# Fitting a helical minibinder to a Brassica F-box associated domain

How does a helix grip a patch of β-strands that mixes aliphatic side chains, aromatic rings, exposed backbone and a lysine? That was the chemical problem posed by this site on an F-box associated domain-containing protein from Brassica. The structures and the gains or losses in binding described here all came from computation, and none was checked by experiment.

Target sequence: MNCLCVVENVIYACFKSSGLMWFDTKLKLWRRLVDSDGKVIFYSFNAEKMAEYEGKLAVFWSQINTDHALMKMDIRCRMIALDRVGEEIRGKMSGLVLWPHVRMTLL

Starting minibinder: QKFKYSSSTIYRIIVRVAKRSGKAKKSTKKKVFKLAKALQGGMSLAEVLKELQEEAEGEDMEEVLSIFAELLAELEE

Structure prediction before any mutation:
């Protein structure tokens, strides 16, 4: 609902109520993106955009930084590595990427 | 060639898919049809979906996306 992108011909979407999902073309249904432990990977509240980067899923959100009375907007990014395990896709969260210096035109 | 389906065939599949998910609005089917024709006309999947994300009002985007994804899966068969 909030955002979507394509990585290696797979559609990923973040739905407001369902979180981060991928479309399984064999089963013709949306499946939740889970990690290797089967836990749901979820960025529901602030996820504003997703993009492909080097075969990974980049998830972006804005956060107001109040540390400096300036009330400026920080862009945060979380990278999710994607792995095919049989007919499933599993994700692995990488370290947080702080994104204060990049004004990217995200396609 | 799955990208060479006629407009009537594409629309017929859209109607079938929409029925399986319940009742889709006429506007939803029209939007899905536009996305399919754009893809058939040479736009990449990423470009088509970017236009959906920029154009949709939000309330219908999930329904349009889901029907479009099912359509693509049907066309891949």
């Amino acid at each position: 609902m909030n955002c979507l992108c394509v990585v290696e011909n797979v559609i990923y979407a973040c739905f407001k109520s369902s979180g981060l999902m991928w479309f399984d073309t064999k089963l013709k249904l949306w499946r939740r993106l889970v990690d290797s432990d089967g836990k749901v990977i979820f960025y529901s509240f602030n996820a504003e955009k997703m993009a492909e980067y080097e075969g990974k899923l980049a998830v972006f959100w804005s956060q107001i930084n109040t540390d400096h009375a300036l009330m400026k907007m920080d862009i945060r990014c979380r990278m999710i590595a994607l792995d095919r395990v049989g007919e499933e896709i599993r994700g692995k969260m990488s370290g947080l990427v702080l994104w204060p210096h990049v004004r990217m035109t995200l396609l | 060639q799955k990208f060479k389906y006629s407009s009537s065939t594409i629309y017929r599949i859209i109607v079938r898919v929409a029925k399986r998910s319940g009742k889709a609005k006429k506007s939803t089917k029209k939007k899905v049809f536009k996305l399919a024709k754009a893809l058939q006309g040479g736009m990449s999947l990423a470009e088509v979906l970017k236009e959906l994300q920029e154009e949709a009002e939000g309330e219908d985007m999930e329904e349009v996306l889901s029907i479009f994804a099912e359509l693509l899966a049907e066309l891949e068969e």

Binder helix 3 lay against the target's Leu4, Val6 and Ile11, while helix 4 ran from the target's Met1 past Trp30 and Phe23 to Lys28. Every swap below was in the binder. Each mutant was built from and compared with the baseline, the best design up to that point.

## Helix 4 and the aromatic patch

The first mutant was p.Glu70Asp/p.Glu74Leu. Glu70 had rested on the target's Phe23, and Glu74 had formed a salt bridge with the target's Lys28. Predicted affinity decreased sharply, and no reliable binding mode emerged. Leucine cannot pair with a charge, which may have mattered, though the shorter acid at 70 could also have contributed.

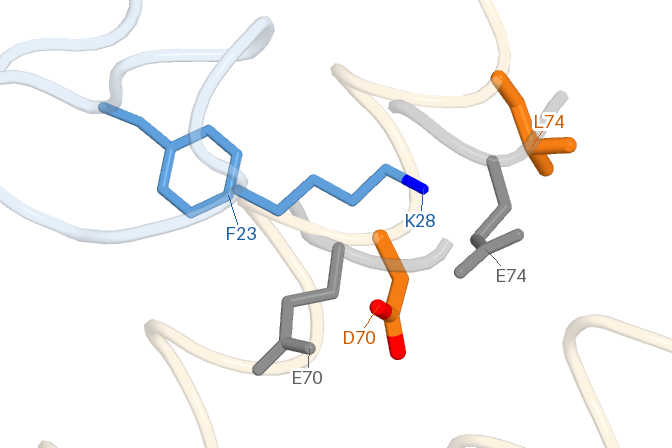
The p.Glu70Asp/p.Glu74Leu swaps laid onto the baseline pose near target Phe23 and Lys28, with old side chains gray, new ones orange and target residues blue. Throughout, dashed lines are the polar contacts of just the one model drawn; the discussion ignores those that don't recur across predictions.

In p.Ser7Thr/p.Glu62Pro, the binder's Ser7 had made no lasting target contact, whereas Glu62 had leaned on the target's Phe15. The modelled interface deteriorated. Pro62 still met Phe15, and Leu49 picked up the target's Val6, so the contacts offered no explanation. Proline's tendency to disrupt helices was a plausible cause.

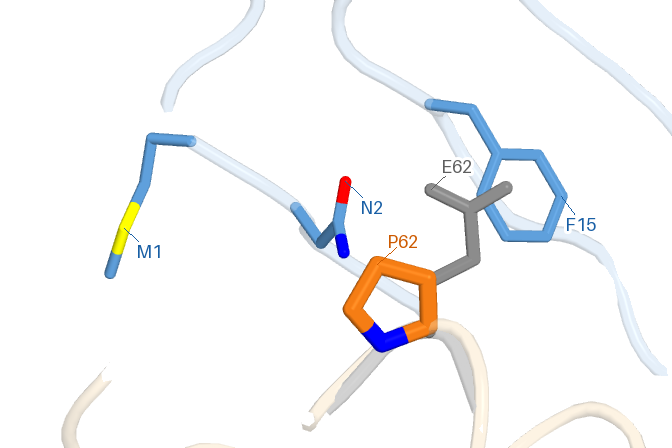
The p.Glu62Pro swap with target Met1, Asn2 and Phe15.

Next came p.Glu51Gln/p.Ser66Ile. Glu51 had no steady partner on the target, and Ser66 had hydrogen-bonded to the target's Trp30. The pair was predicted to strengthen binding, and both swaps entered the baseline. Ile66 only grazed Trp30, Gln51 stayed out of contact, and Ala73 gained the target's Phe23. A nonpolar side chain may have suited these aromatic surroundings, but neither swap was tested alone.

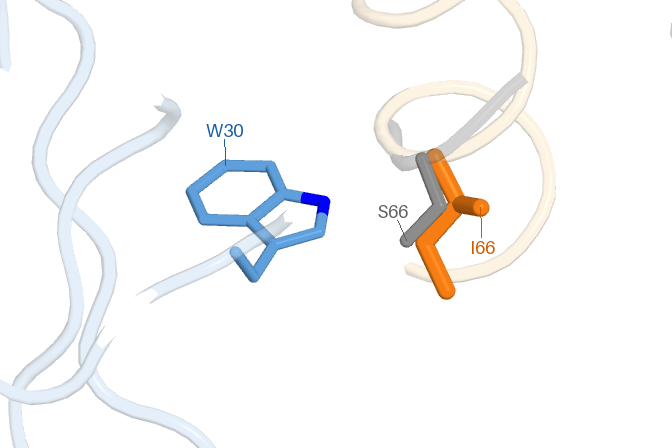
The p.Ser66Ile swap beside target Trp30.

With p.Ala69Ser/p.Glu70Tyr, the swaps replaced an alanine touching the target's Phe23 and Trp30 and a glutamate that by then only brushed Phe23. Predicted affinity increased, and both were kept. Ser69 retained both rings and added a hydrogen bond to Trp30, while Tyr70 lay against Phe23 and the target's Lys28. The small hydroxyl probably supplied a polar partner without crowding, and the tyrosine a broader surface.

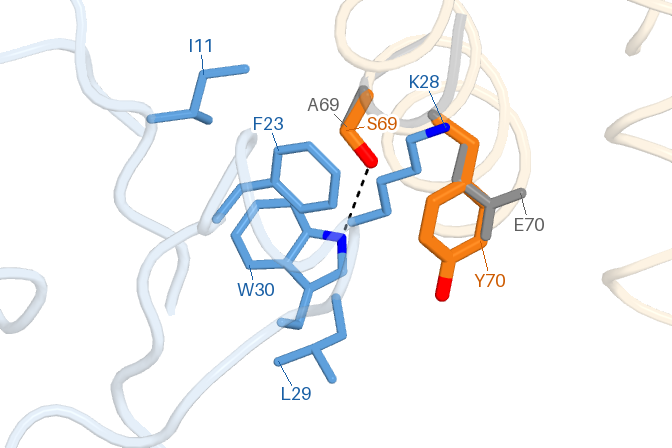
The p.Ala69Ser/p.Glu70Tyr swaps with target Ile11, Phe23, Lys28, Leu29 and Trp30.

## The aliphatic patch and its borders

The mutant p.Leu49Val/p.Glu74Asp shortened two side chains. Leu49 had contacted the target's Leu4, Val6 and Ile11, and Glu74 had paired with its Lys28. The modelled interface improved, making this the new baseline. Val49 and Asp74 preserved those interactions, and Ile66 settled onto the target's Trp30. The shorter residues may have let the helices seat more closely.

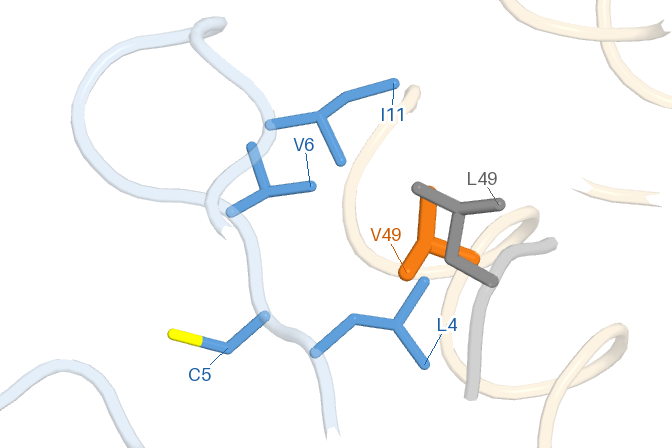
The p.Leu49Val swap with target Leu4, Cys5, Val6 and Ile11.

Before p.Leu65Met/p.Ala73Ser, Leu65 had nestled among the target's Met1, Leu4, Ile11 and Trp30, and Ala73 against its Phe23, Thr25 and Lys28. Predicted affinity was much lower. Ser73 hydrogen-bonded to the Thr25 backbone, but Met65 missed Trp30. Val49 also lost the target's Ile11, and Ile66 lost its Phe15 and Trp30. The new bond apparently could not offset looser packing.

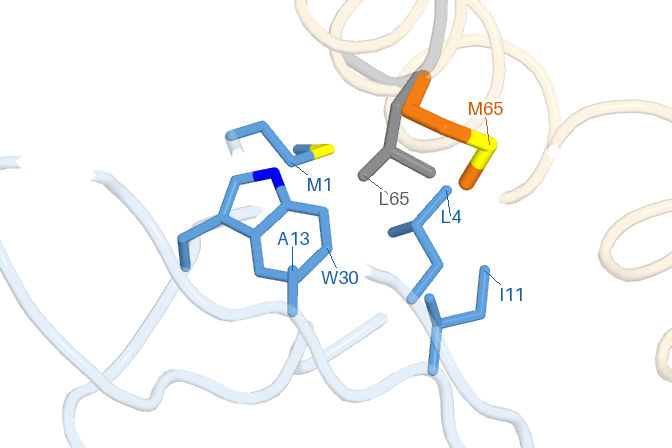
The p.Leu65Met swap with target Met1, Leu4, Ile11, Ala13 and Trp30.

The pair p.Glu62Asp/p.Leu65Lys altered that same leucine and Glu62, which in this baseline touched the target's Met1 and Phe15 and hydrogen-bonded to the Met1 backbone. It was predicted to weaken binding greatly, and the binder's placement became uncertain. Burying a lysine among nonpolar residues was the likelier problem, although aspartate might also have fallen short of Met1.

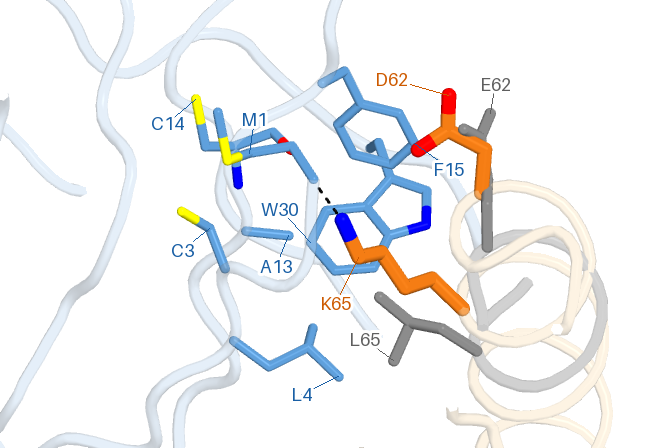
The p.Glu62Asp/p.Leu65Lys swaps near target Met1, Leu4, Phe15 and Trp30.

In p.Met43Lys/p.Met61Leu, the binder's loop residue Met43 had lacked a stable contact, while Met61 had touched the target's Met1 and Leu4. Predicted affinity was essentially unchanged, so the baseline stayed. Lys43 also made no stable contact, and Leu61 kept only Leu4, suggesting that the contact between the methionines was dispensable.

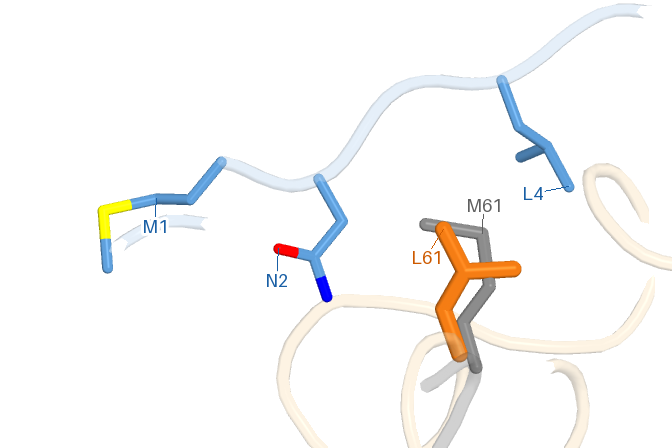
The p.Met61Leu swap with target Met1, Asn2 and Leu4.

## Along the length of the interface

For p.Ile66Val/p.Ala73Glu, the starting points were Ile66 against the target's Phe15 and Trp30, and Ala73 against its Phe23, Thr25 and Lys28. The modelled interface deteriorated severely, leaving no trustworthy complex. Despite the nearby lysine, glutamate may have been too large for the alanine's space, while valine offered the rings less surface.

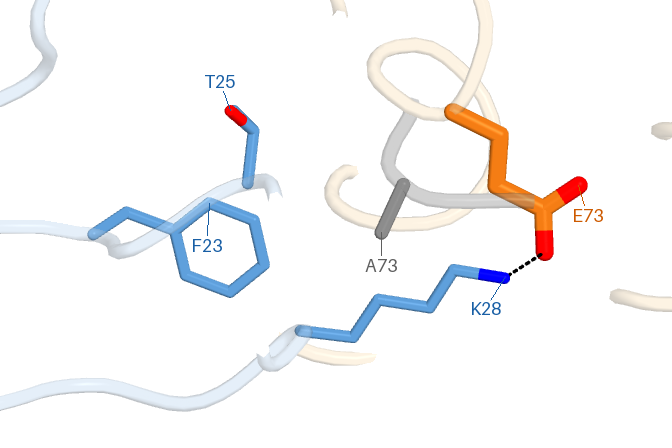
The p.Ala73Glu swap with target Phe23, Thr25 and Lys28.

The mutant p.Ala46Met/p.Glu62Val replaced an alanine touching the target's Val6 and the glutamate bonded to its Met1 backbone. Predicted affinity fell steeply, and the binder found no well-defined position. Methionine could have crowded Val6, and valine's side chain cannot hydrogen-bond, so either swap might have been responsible.

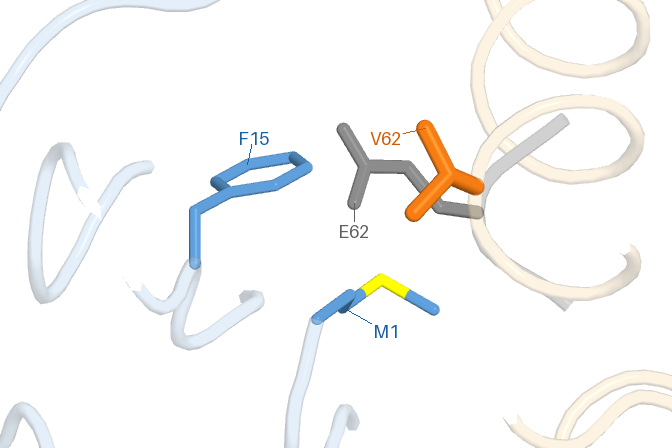
The p.Glu62Val swap laid onto the baseline pose near target Met1 and Phe15.

Then p.Gln53Trp/p.Tyr70Asn changed both ends of the site. Gln53 had touched the target's Leu4 and hydrogen-bonded to its backbone, and Tyr70 had covered the target's Phe23 and Lys28. Predicted affinity was lower. Trp53 spread over the target's Asn2, Cys3 and Leu4 without that bond, and Asn70 scarcely reached its partners. Met61 lost Leu4 and Ile66 lost both aromatic contacts, so the added bulk seemingly failed to compensate.

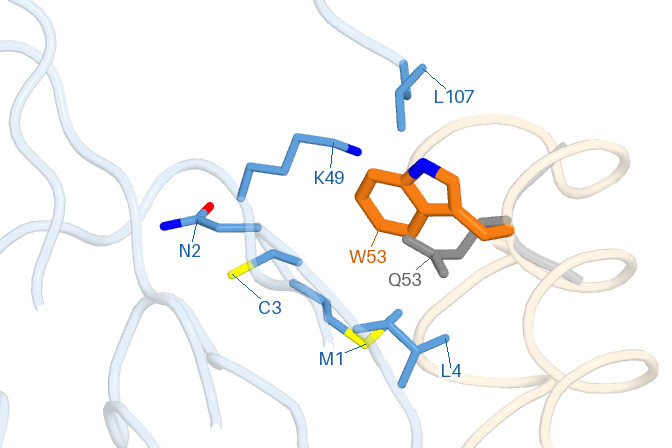
The p.Gln53Trp swap with target Met1, Asn2, Cys3 and Leu4.

In p.Leu45Asn/p.Ser69Phe, Leu45 had met the target's Val6, Asn9 and Ile11, and Ser69 had sat against its Phe23 and Trp30, bonding to the latter. The swaps were predicted to weaken binding markedly, with no dependable docking. Asparagine removed nonpolar surface, and phenylalanine probably overfilled a space that had accepted alanine and serine.

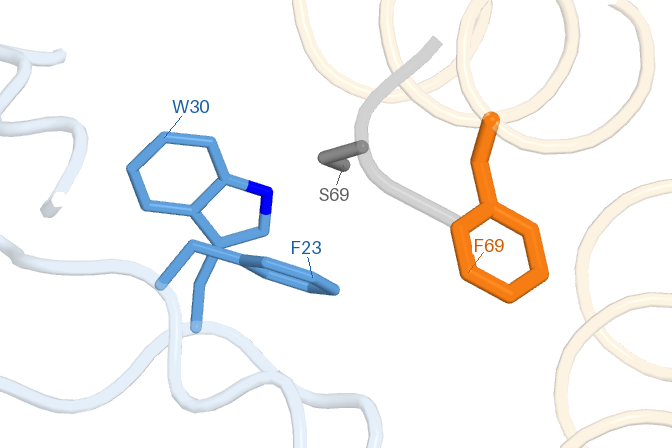
The p.Ser69Phe swap laid onto the baseline pose near target Phe23 and Trp30.

The pair p.Val49Met/p.Ala73Arg lengthened the valine facing the target's Leu4, Val6 and Ile11 and the alanine facing its Phe23, Thr25 and Lys28. Predicted affinity decreased substantially. Met49 kept the valine's partners, but Arg73 touched only Lys28, a like charge. Ile66 and Ser69 lost packing against the target's Trp30, and Tyr70 lost Lys28, as though arginine had propped helix 4 away.

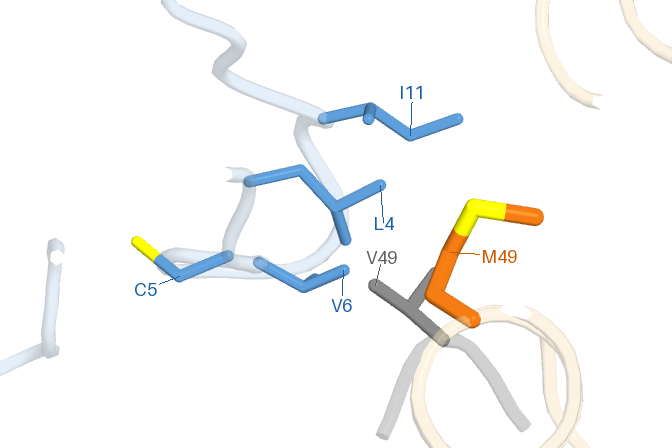
The p.Val49Met swap with target Leu4, Cys5, Val6 and Ile11.

## Around the target's Trp30

Both residues changed in p.Ile66Val/p.Ser69Tyr had contacted the target's Trp30, with Ile66 also meeting its Phe15 and Ser69 its Phe23. The modelled interface deteriorated badly, and its geometry was unreliable. A ring at 69 again pointed to crowding, although valine's share remained unknown.

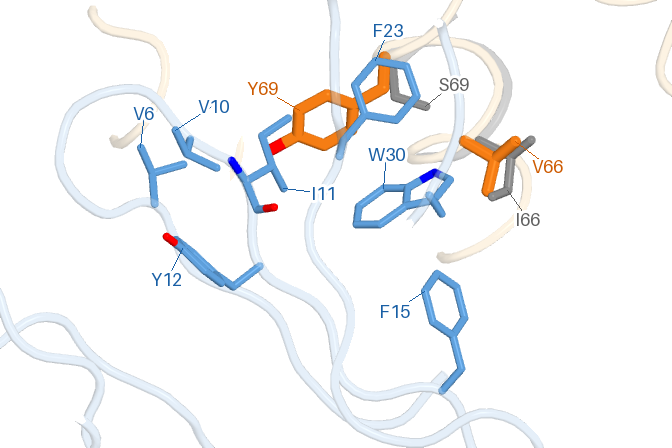
The p.Ile66Val/p.Ser69Tyr swaps laid onto the baseline pose near target Ile11, Phe15, Phe23 and Trp30.

The mutant p.Ala46Tyr/p.Leu65Asp replaced the alanine beside the target's Val6 and the leucine among its Met1, Leu4, Ile11 and Trp30. Predicted affinity was far lower, and no convincing arrangement appeared. A buried carboxylate would be costly to strip of water, and tyrosine may have been too bulky at 46.

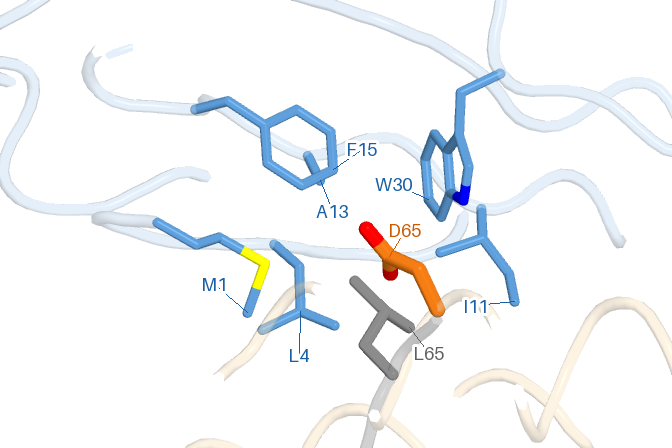
The p.Leu65Asp swap laid onto the baseline pose near target Met1, Leu4, Ile11 and Trp30.

## Where the helices meet the strands and loops

In p.Glu62Lys/p.Ala73Thr, Glu62 had bonded to the target's Met1 backbone, and Ala73 had contacted its Phe23, Thr25 and Lys28. This was predicted to weaken binding. Lys62 still touched the target's Met1 and Phe15, and Thr73 kept the alanine's neighbors. However, the backbone bond and Asp74's salt bridge both disappeared, which plausibly explained the decline.

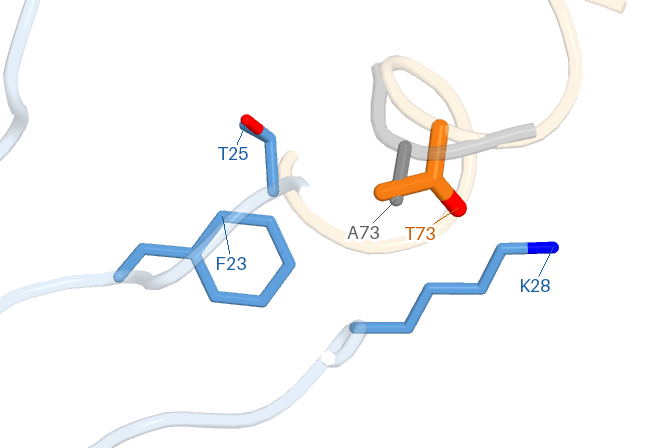
The p.Ala73Thr swap with target Phe23, Thr25 and Lys28.

The pair p.Gln53Ile/p.Ser69Met replaced the residues hydrogen-bonded to the target's Leu4 backbone and Trp30, respectively. Predicted affinity dropped heavily, and the complex could not be modelled with confidence. Neither new side chain was suited to those bonds, and methionine probably needed more room than position 69 offered.

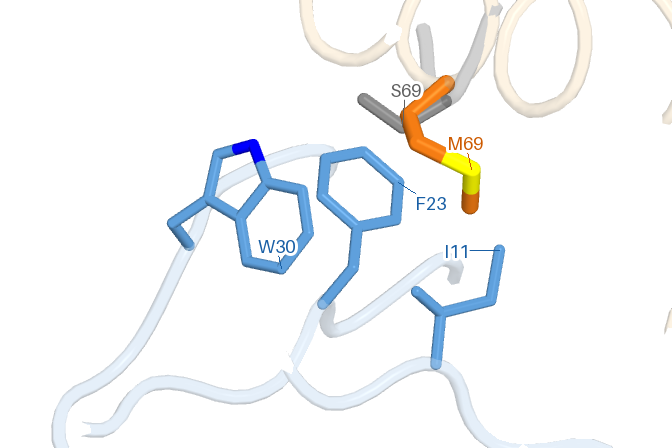
The p.Ser69Met swap with target Ile11, Phe23 and Trp30.

With p.Val49Ala/p.Ser69Ala, the valine against the target's Leu4, Val6 and Ile11 was trimmed, as was the serine against its Phe23 and Trp30. The modelled interface deteriorated greatly. Ala49 kept only Ile11, Ala69 kept only Phe23, and the binder shifted. Gln53 and Leu65 found new contacts, but Leu45 and Ala46 left Val6, and Met61 left the target's Met1. Since earlier baselines had accommodated Ala69, underfilling at 49 was a reasonable suspect.

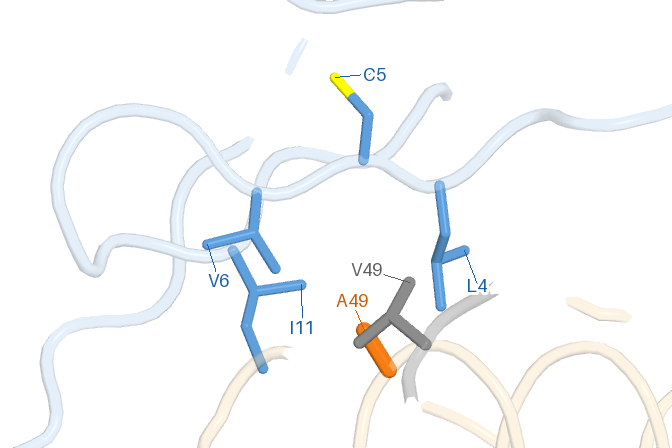
The p.Val49Ala swap with target Leu4, Cys5, Val6 and Ile11.

The mutant p.Glu62Lys/p.Leu65Asn changed two residues touching the target's Met1, with Leu65 also meeting its Leu4, Ile11 and Trp30. Predicted affinity decreased drastically, and no credible binding mode remained. Lys62 had been less damaging alongside Thr73, suggesting that a polar amide in the leucine's hydrophobic seat added much of the harm.

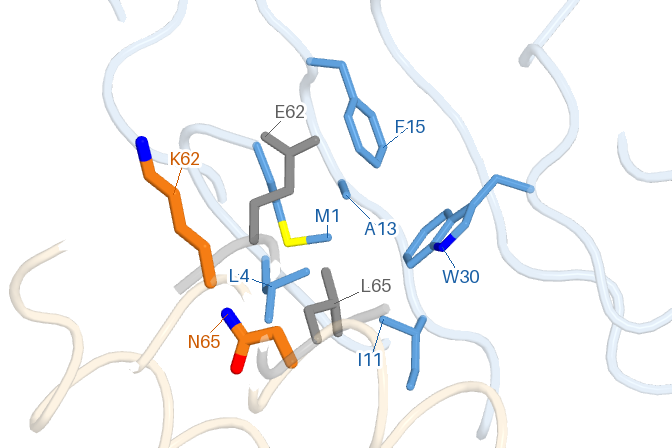
The p.Glu62Lys/p.Leu65Asn swaps with target Met1, Leu4, Ile11, Phe15 and Trp30.

## What this target wanted

The best design carried p.Leu49Val/p.Glu51Gln/p.Ser66Ile/p.Ala69Ser/p.Glu70Tyr/p.Glu74Asp. Its interface was modelled confidently, and its predicted affinity was far higher than the starting binder's.

Final minibinder: QKFKYSSSTIYRIIVRVAKRSGKAKKSTKKKVFKLAKALQGGMSLAEVVKQLQEEAEGEDMEEVLIIFSYLLADLEE

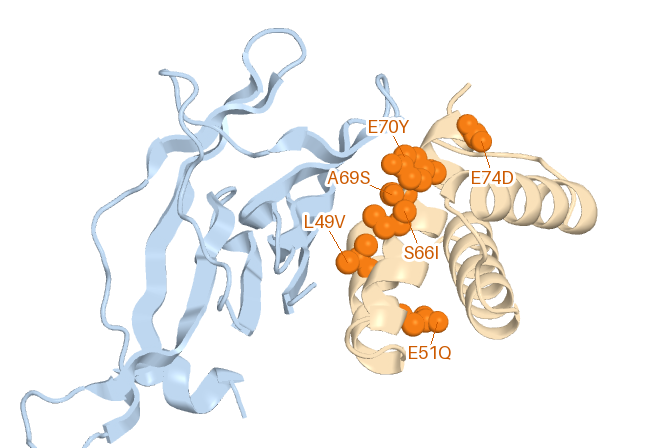
The final complex, with the target pale blue, the binder pale orange and side chains that differ from the start as orange spheres.

Because swaps came in pairs, preferences at single positions remained inferences. The predictions favored a nonpolar core of binder Leu45, Val49 and Leu65 over the target's aliphatic patch, with Ile66 and Tyr70 covering its aromatic residues. They favored small side chains at the close approaches, namely Ala46, Ser69 and Ala73. Polar groups fared best with defined partners on the target: Gln53 with the Leu4 backbone, Glu62 with the Met1 backbone, Ser69 with Trp30, and an acid at 74 with Lys28.

The predictions argued against polar or charged residues at 65, bulk at 46, 69 or 73, alanine at 49, proline within helix 4, and trading those polar partnerships for extra nonpolar surface.